Student: The target is the DNA transformation protein TfoX from Haemophilus influenzae.

Target sequence: MNIKDEHIDSVCSLLDQLVGNVSFKNLFTGYGLFHKEETMFAIWQNKKLYLRGEGVLAIQLTKLGCEPFTTNELNKRFVLSQYYALSDQILRSNRLCRKLIILSIKQILEQKLECTLRKLNRLKDLPNLTIKHERALIKVGITNVAMLREIGAENALVELKKSGSGATLDFYWKLVCALQNKNSQMLSQAEKERLLKKLNEVWRKNGLKGYRKLDDE

Starting binder: GDEEALARETPQQKEGAFALAVAVAQGDDEVIDELRDADPEEAEEVREAFGGITRSQFRAFIRFLREEAKMDDELVDDLEEALLNVLPLEDDQ

The two are predicted to dock like this:
């Protein structure tokens, strides 16, 4: 099938023939394509169909020659880079196209279930921590509150330093206080000095140069 | 009206608006959290992306998300609040 010259109603109908229960919503300069009115698995913009994929599926899509939607700096802040343009060759193969769409829907549903199960244990929901802190910790393999408690703030900062993910003293204060359920802004000078000594001891044990004073980064 | 306000957006403003619409439509509240938690540098990046957006353009976009995109009112309210904390809105000339 060739969907490059089709209106959204026709594109939706063609995808519905592949997987069933496909609908769309107008998202301003493009359209979102939904399965069962719940799962947005694709976007349609500028006569191109982009399929949502990450992890293993994103690797598969890349190997098939599908390019990500955008790589500009603005869109790094938003999730559009998780969408990959389906080539004309893929769109002409009903079997392959259907398989990729089903894999995308399955991946999205699995990710939503994992997110739901993690909501009671999310790092960003701890005091002092934000989504940026959570993302940095996930990058070094610390994916939830239980893992952070087990590893501890000092060792978490070691992992952040080894990865180059911004192992600052400000982040350290926030980690310590997050685990103690208290506001990092309330740390006294004496408390910070005690914590700095503890952090430097752990860092030296890991072969890292310690912080000399409280305003080091 | 709203169609005219949205048509006057720059290509950069339209791209940013589409990216926000996609993020909200797929149920990704990370974008809202990022806007809420934005430091001054991050807030400036958002302002650069939407630079020059007027009050009428902003209201038209928010109404579009609610009425045309038919997004959940609570999500749209959260996005509107988060954006107002980081965007200075210009007068319509």
């Amino acid at each position: 099938m060739n969907i490059k010259d089709e209106h959204i109603d026709s594109v939706c109908s063609l995808l519905d023939q592949l997987v069933g229960n496909v609908s769309f919503k107008n998202l301003f300069t493009g359209y979102g394509l939904f399965h069962k009115e719940e799962t947005m698995f694709a976007i349609w913009q500028n006569k191109k169909l982009y399929l949502r994929g990450e992890g293993v599926l994103a690797i598969q899509l890349t190997k098939l020659g599908c390019e990500p939607f955008t790589t500009n700096e603005l869109n790094k802040r938003f999730v559009l880079s998780q969408y990959y343009a389906l080539s004309d060759q893929i769109l002409r193969s009903n079997r392959l196209c259907r398989k990729l769409i089903i894999l995308s829907i399955k991946q999205i549903l699995e990710q939503k279930l994992e997110c739901t199960l993690r909501k009671l244990n999310r790092l960003k929901d701890l005091p002092n921590l934000t989504i940026k802190h959570e993302r940095a910790l996930i990058k070094v393999g610390i994916t939830n509150v239980a893992m952070l408690r087990e590893i501890g703030a000092e060792n978490a900062l070691v992992e952040l330093k080894k990865s180059g993910s911004g192992a600052t003293l400000d982040f350290y204060w926030k980690l310590v206080c997050a685990l103690q359920n208290k506001n990092s802004q309330m740390l006294s000078q004496a408390e910070k000095e005690r914590l700095l000594k503890k952090l430097n001891e752990v860092w030296r044990k890991n072969g890292l140069k310690g912080y000399r004073k409280l305003d080091d980064e | 009206g709203d169609e005219e306000a949205l048509a006057r957006e720059t290509p950069q403003q339209k791209e940013g608006a589409f990216a926000l619409a996609v993020a909200v439509a797929q149920g990704d509240d990370e974008v809202i959290d990022e806007l809420r938690d934005a430091d001054p540098e991050e807030a400036e990046e958002v302002r650069e992306a939407f630079g020059g957006i007027t009050r009428s353009q902003f209201r038209a976009f928010i109404r579009f998300l609610r009425e045309e995109a038919k997004m959940d009112d609570e999500l749209v309210d959260d996005l509107e609040e988060a954006l107002l904390n980081v965007l200075p809105l210009e007068d319509d000339q």

All structures and outcomes here are computed predictions, not assay results.

How does a binder mutant with p.Val22Leu and p.Glu30Tyr fare?

Tutor: Computed binding goes down, so the starting design remains the parent, the best design so far. In helix 2, Leu22 keeps valine's contacts with target Met40, Ile43 and Tyr83 but trades Leu80 for Val79. Binder Phe18 loses target Thr29 and Ile43. In helix 3, Tyr30 gains packing but gives up a salt bridge to target Arg135. Either crowding or the lost charge could be responsible.

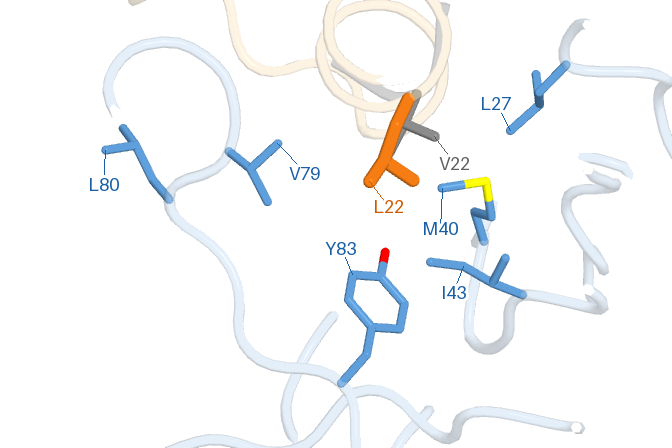
The p.Val22Leu site, with the old side chain gray, the new one orange, and target residues including Met40, Ile43 and Tyr83 blue. These views use one predicted model apiece and draw its polar contacts as dashes; the discussion ignores those that don't recur across predictions.

Student: What about p.Ala19Trp with p.Glu68Tyr?

Tutor: This mutant is inferior by the score. Ala19, in helix 2, lies against target Phe78 and Leu80. Tryptophan instead contacts target Arg77, Phe78 and Val79, and the binder shifts, separating its Phe18 from target Phe69. Tyr68, in helix 5, reaches target Met1. The tryptophan may be too bulky for the original fit, though its effect is not isolated.

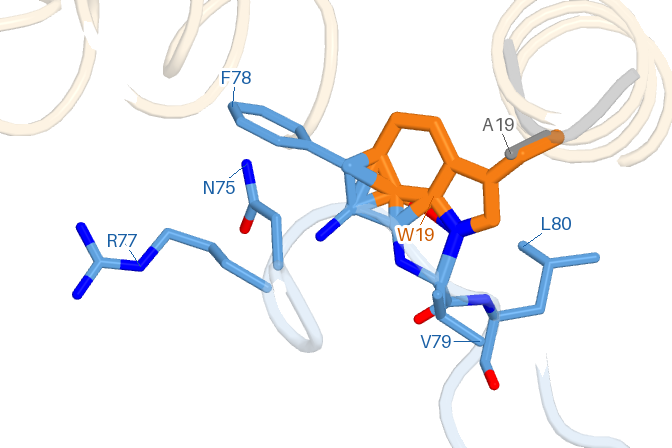
The p.Ala19Trp site with target Arg77, Phe78, Val79 and Leu80.

Student: And p.Phe18Met with p.Ala69Trp?

Tutor: Computed binding goes down sharply. From helix 2, Phe18 spans target Leu27, Thr29, Gly30, Ile43, Gln45, Phe69 and Leu80. Methionine misses Ile43 and Gln45, suggesting that a flexible chain fills this space less well than a broad ring. Trp69, in helix 5, settles against target Lys25 and Leu27 and may share the blame. Binder Leu6 and Lys14 also lose target Phe28.

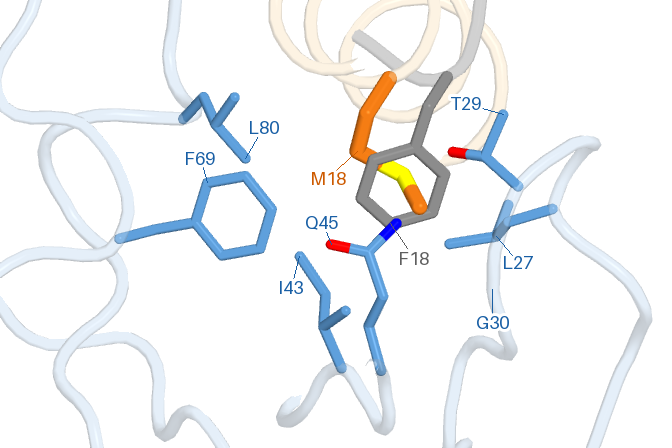
The p.Phe18Met site among target Leu27, Ile43, Gln45, Phe69 and Leu80.

Student: What do p.Gly16Ala and p.Val31Glu do?

Tutor: They are predicted to be advantageous, and this mutant becomes the parent. In helix 3, Glu31 keeps valine's contact with target Phe78 and adds a salt bridge to neighbouring Arg77. Binder Val46 also gains contact with that phenylalanine. Ala16, like the glycine, only grazes the target, but alanine generally stabilizes helices and may steady helix 2. Either substitution could contribute.

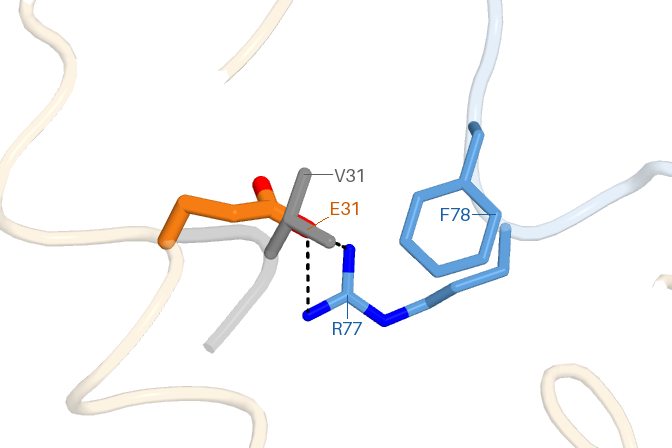
The p.Val31Glu site with target Arg77 and Phe78.

Student: On that parent, how do p.Gln26Glu and p.Asp33Glu fare?

Tutor: Computed binding is about the same, so the parent stays. Gln26, in helix 2, touches target Met40 and hydrogen-bonds to Tyr83. Glutamate keeps both, adding a salt bridge to target Arg52 and a hydrogen bond to Gln82. In helix 3, Glu33 pairs with target Lys124, where this parent's aspartate has no stable partner. The added contacts don't explain the flat result.

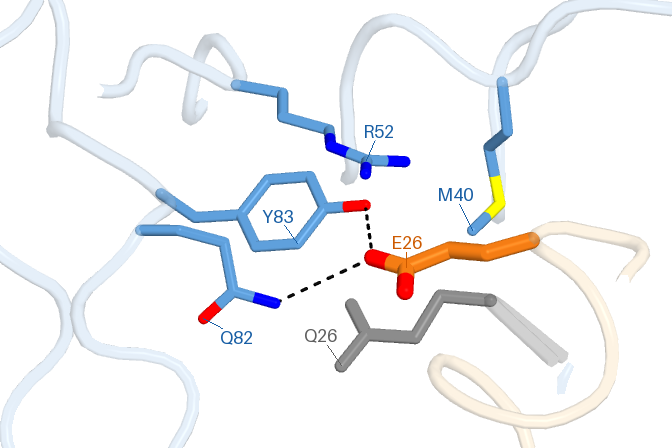
The p.Gln26Glu site with target Met40, Arg52, Gln82 and Tyr83.

Student: What if p.Gln26Glu comes with p.Asp29Glu?

Tutor: Computed binding goes up slightly, and both substitutions are carried forward. Glu26 again adds target Arg52 and Gln82 while keeping Tyr83, though it leaves Met40. Glu29, in helix 3, retains aspartate's salt bridge to target Lys119. The new charge pairing plausibly helps, but the previous mutant has it too, so Glu26 cannot take sole credit.

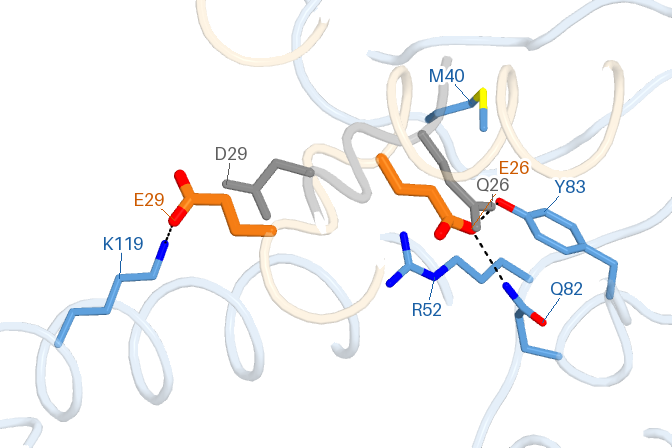
The p.Gln26Glu and p.Asp29Glu sites with target Arg52, Gln82, Tyr83 and Lys119.

Student: How about p.Ala25Phe and p.Met71Gln?

Tutor: The pair is predicted to be damaging. Ala25, in helix 2, meets target Leu27 and Met40, and phenylalanine extends this to Lys25 and Phe34. In a binder loop, however, Gln71 loses methionine's contact with target Leu27, and the backbone of binder Lys70 loses its hydrogen bond to target Lys25. Releasing that loop may outweigh the added packing, or the ring may fit poorly.

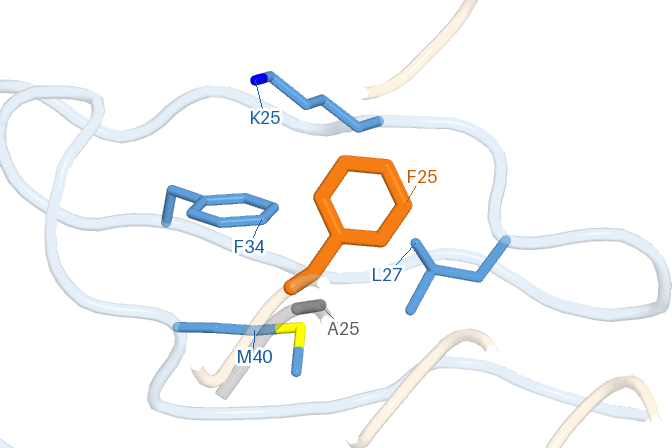
The p.Ala25Phe site with target Lys25, Leu27, Phe34 and Met40.

Student: What happens with p.Gln12Arg and p.Ala17Lys?

Tutor: They are predicted to be tolerated, without displacing the parent. Both sit in helix 2. Arg12 keeps glutamine's hydrogen bonds to target Leu74 and Asn75, and Lys17 rests on target Phe28 as alanine does. Neither new charge finds an acidic partner, which may explain why little changes.

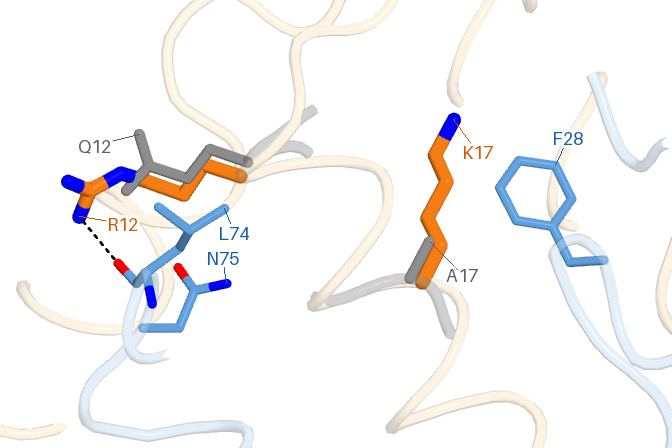
The p.Gln12Arg and p.Ala17Lys sites with target Phe28, Leu74 and Asn75.

Student: And p.Glu15Ser with p.Ala69His?

Tutor: The mutant is level by the score, and the parent stays. Glu15, in helix 2, lies against target Thr71 and Leu74 and hydrogen-bonds to Asn75, whereas the shorter serine hardly reaches that loop. His69 remains as peripheral as alanine. The glutamate's contacts seem dispensable, unless gains elsewhere compensate, such as binder Glu68 bonding to the backbone of target Asn26.

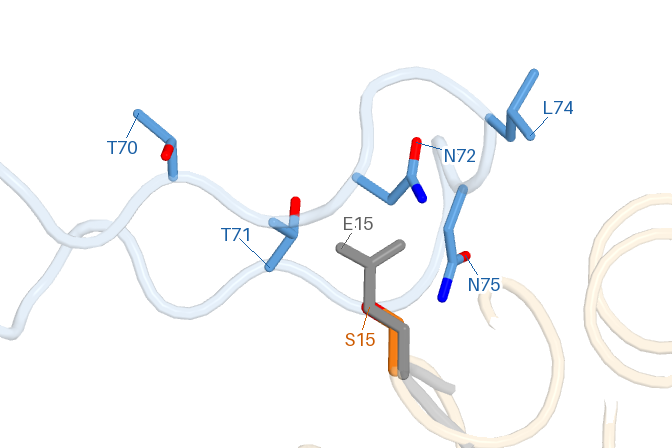
The p.Glu15Ser site with target Thr71, Asn72, Leu74 and Asn75.

Student: What about p.Gln12Glu and p.Glu29Asp?

Tutor: Computed binding holds roughly steady, and neither is kept. Glu12 loses glutamine's hydrogen bonds to target Leu74 and Asn75, while the restored Asp29 still pairs with target Lys119. This suggests that those hydrogen bonds matter little and that either acid serves at binder position 29.

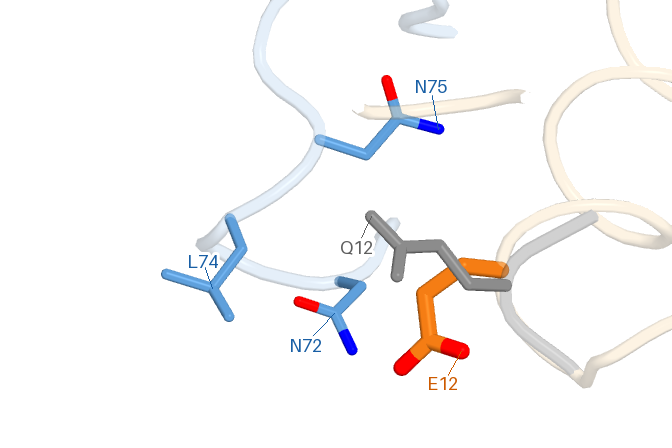
The p.Gln12Glu site with target Asn72, Leu74 and Asn75.

Student: How do p.Val22Met and p.Glu26Asp compare with the parent?

Tutor: They are inferior by the score. Met22 adds target Ile43 to valine's contacts, but binder Phe18 loses target Thr29 and Gln45. As with leucine, a larger residue here may disturb the nearby ring. The shorter Asp26 keeps the salt bridge to target Arg52 but loses the hydrogen bonds to Gln82 and Tyr83, another possible cause.

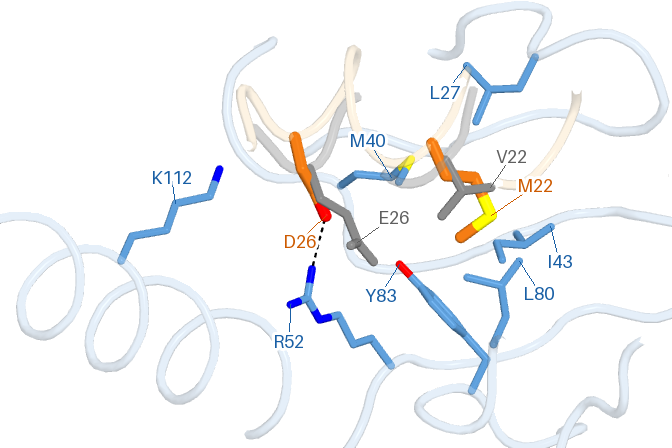
The p.Val22Met and p.Glu26Asp sites with target Met40, Ile43, Arg52 and Tyr83.

Student: What do p.Val46Phe and p.Lys70Gly give?

Tutor: Computed binding goes down. In helix 4, Phe46 keeps valine's contact with target Phe78 and adds Arg77, while binder Ala16 loses its own contact with that target phenylalanine. Gly70 lacks the backbone hydrogen bond that lysine makes to target Lys25. A crowded patch or a more flexible loop could each account for the decline.

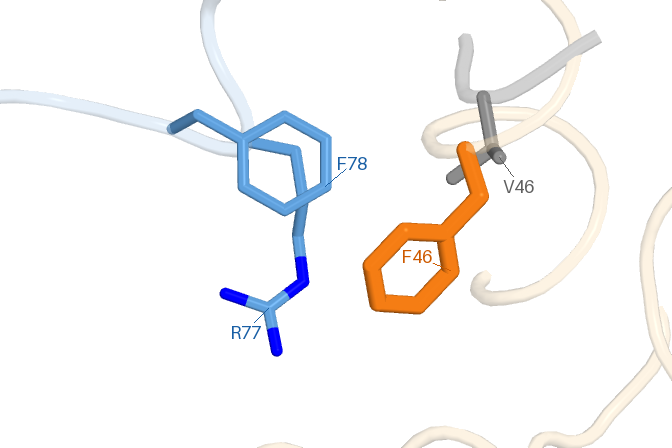
The p.Val46Phe site with target Arg77 and Phe78.

Student: And p.Leu35Ile with p.Met71Leu?

Tutor: This mutant is slightly superior by the score and becomes the parent. Ile35, in helix 3, still rests on target Phe78, and Leu71 still meets target Leu27. Elsewhere, binder Glu42 gains a salt bridge to target Arg135. Both substitutions preserve hydrophobic packing and may refine its shape, but their unchanged partners give no clear explanation.

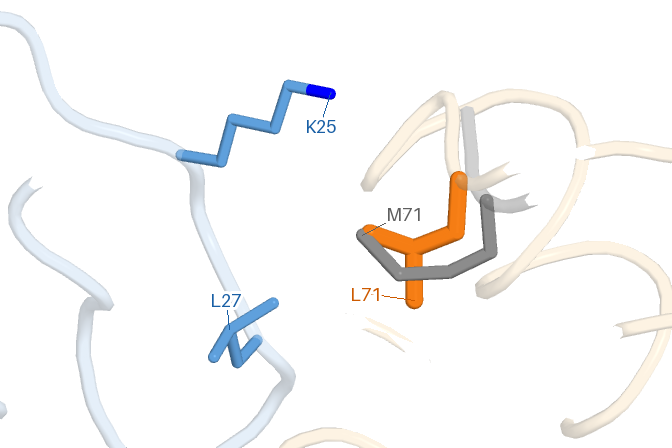
The p.Met71Leu site with target Lys25 and Leu27.

Student: How do p.Glu15Gln and p.Val46Gln fare?

Tutor: They are predicted to be tolerated, leaving the parent in place. Gln15 exchanges glutamate's contacts with target Thr71, Leu74 and Asn75 for a hydrogen bond to target Gln45. Gln46 keeps target Phe78 and adds Arg77. Binder position 15 again looks permissive, and position 46 apparently accepts a flexible polar chain.

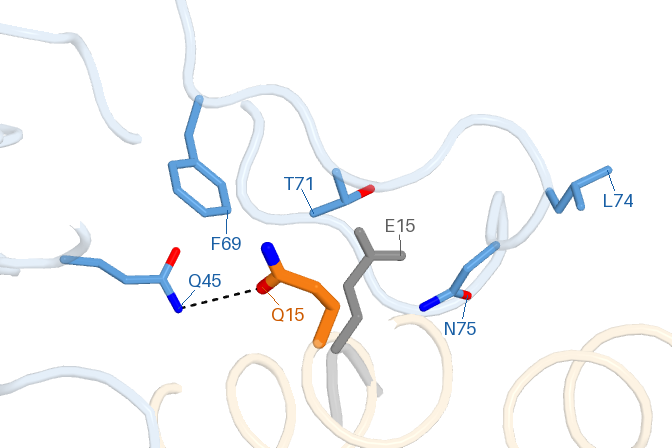
The p.Glu15Gln site with target Gln45, Thr71, Leu74 and Asn75.

Student: What about p.Ala69Asp and p.Leu71Val?

Tutor: Together they are predicted to be damaging. Asp69 gains a backbone hydrogen bond to target Lys25, which alanine only brushes, but the shorter Val71 loses target Leu27. Binder Glu26 also loses its bond to target Gln82. The Gln71 mutant likewise gives up target Leu27 and declines, suggesting that this contact matters, although neither mutant isolates it.

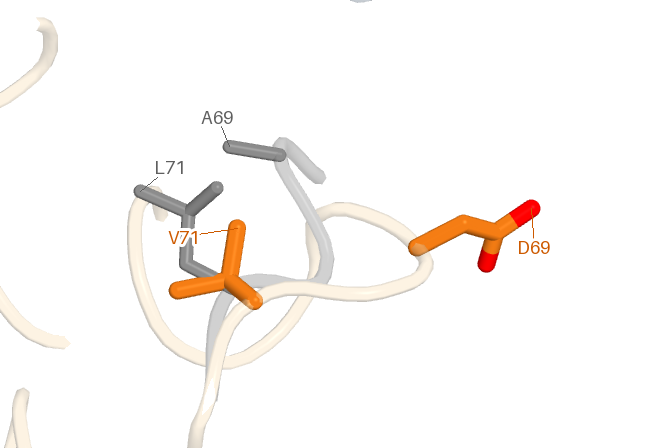
The p.Ala69Asp and p.Leu71Val sites, with the old binder laid onto the new pose and no target residue near enough to draw.

Student: Which design is best overall?

Tutor: The current parent, whose computed binding is far above that of the start. It carries p.Gly16Ala, p.Gln26Glu, p.Asp29Glu, p.Val31Glu, p.Leu35Ile and p.Met71Leu, and its interface is predicted with confidence.

Final binder: GDEEALARETPQQKEAAFALAVAVAEGDEEEIDEIRDADPEEAEEVREAFGGITRSQFRAFIRFLREEAKLDDELVDDLEEALLNVLPLEDDQ

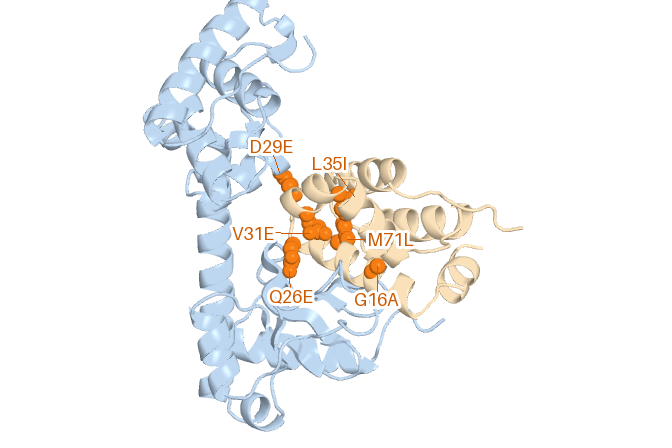
The whole final complex, with the target pale blue, the binder pale orange, and side chains that differ from the start as orange spheres.

Student: So what does this target want from a binder?

Tutor: The predictions favor a closely fitted hydrophobic face on helix 2, though paired substitutions make each assignment an inference. That face has aromatic Phe18 at its centre, compact Val22, and small alanines at 19 and 25. Alanine at 16 and isoleucine at 35 help surround target Phe78, while binder position 71 does best with a hydrophobic chain long enough to reach target Leu27, such as leucine or methionine.

Around this core, the predictions favor acids facing basic residues: binder Glu31 with target Arg77, binder Glu26 with target Arg52, and either acid at 29 with target Lys119. Binder positions 12, 15 and 17 appear more forgiving. The changes to avoid are those found in mutants with lower computed binding: removing the ring at 18, enlarging 19, 22 or 25, shortening 26, putting a ring at 46 or glycine at 70, and making 71 short or polar.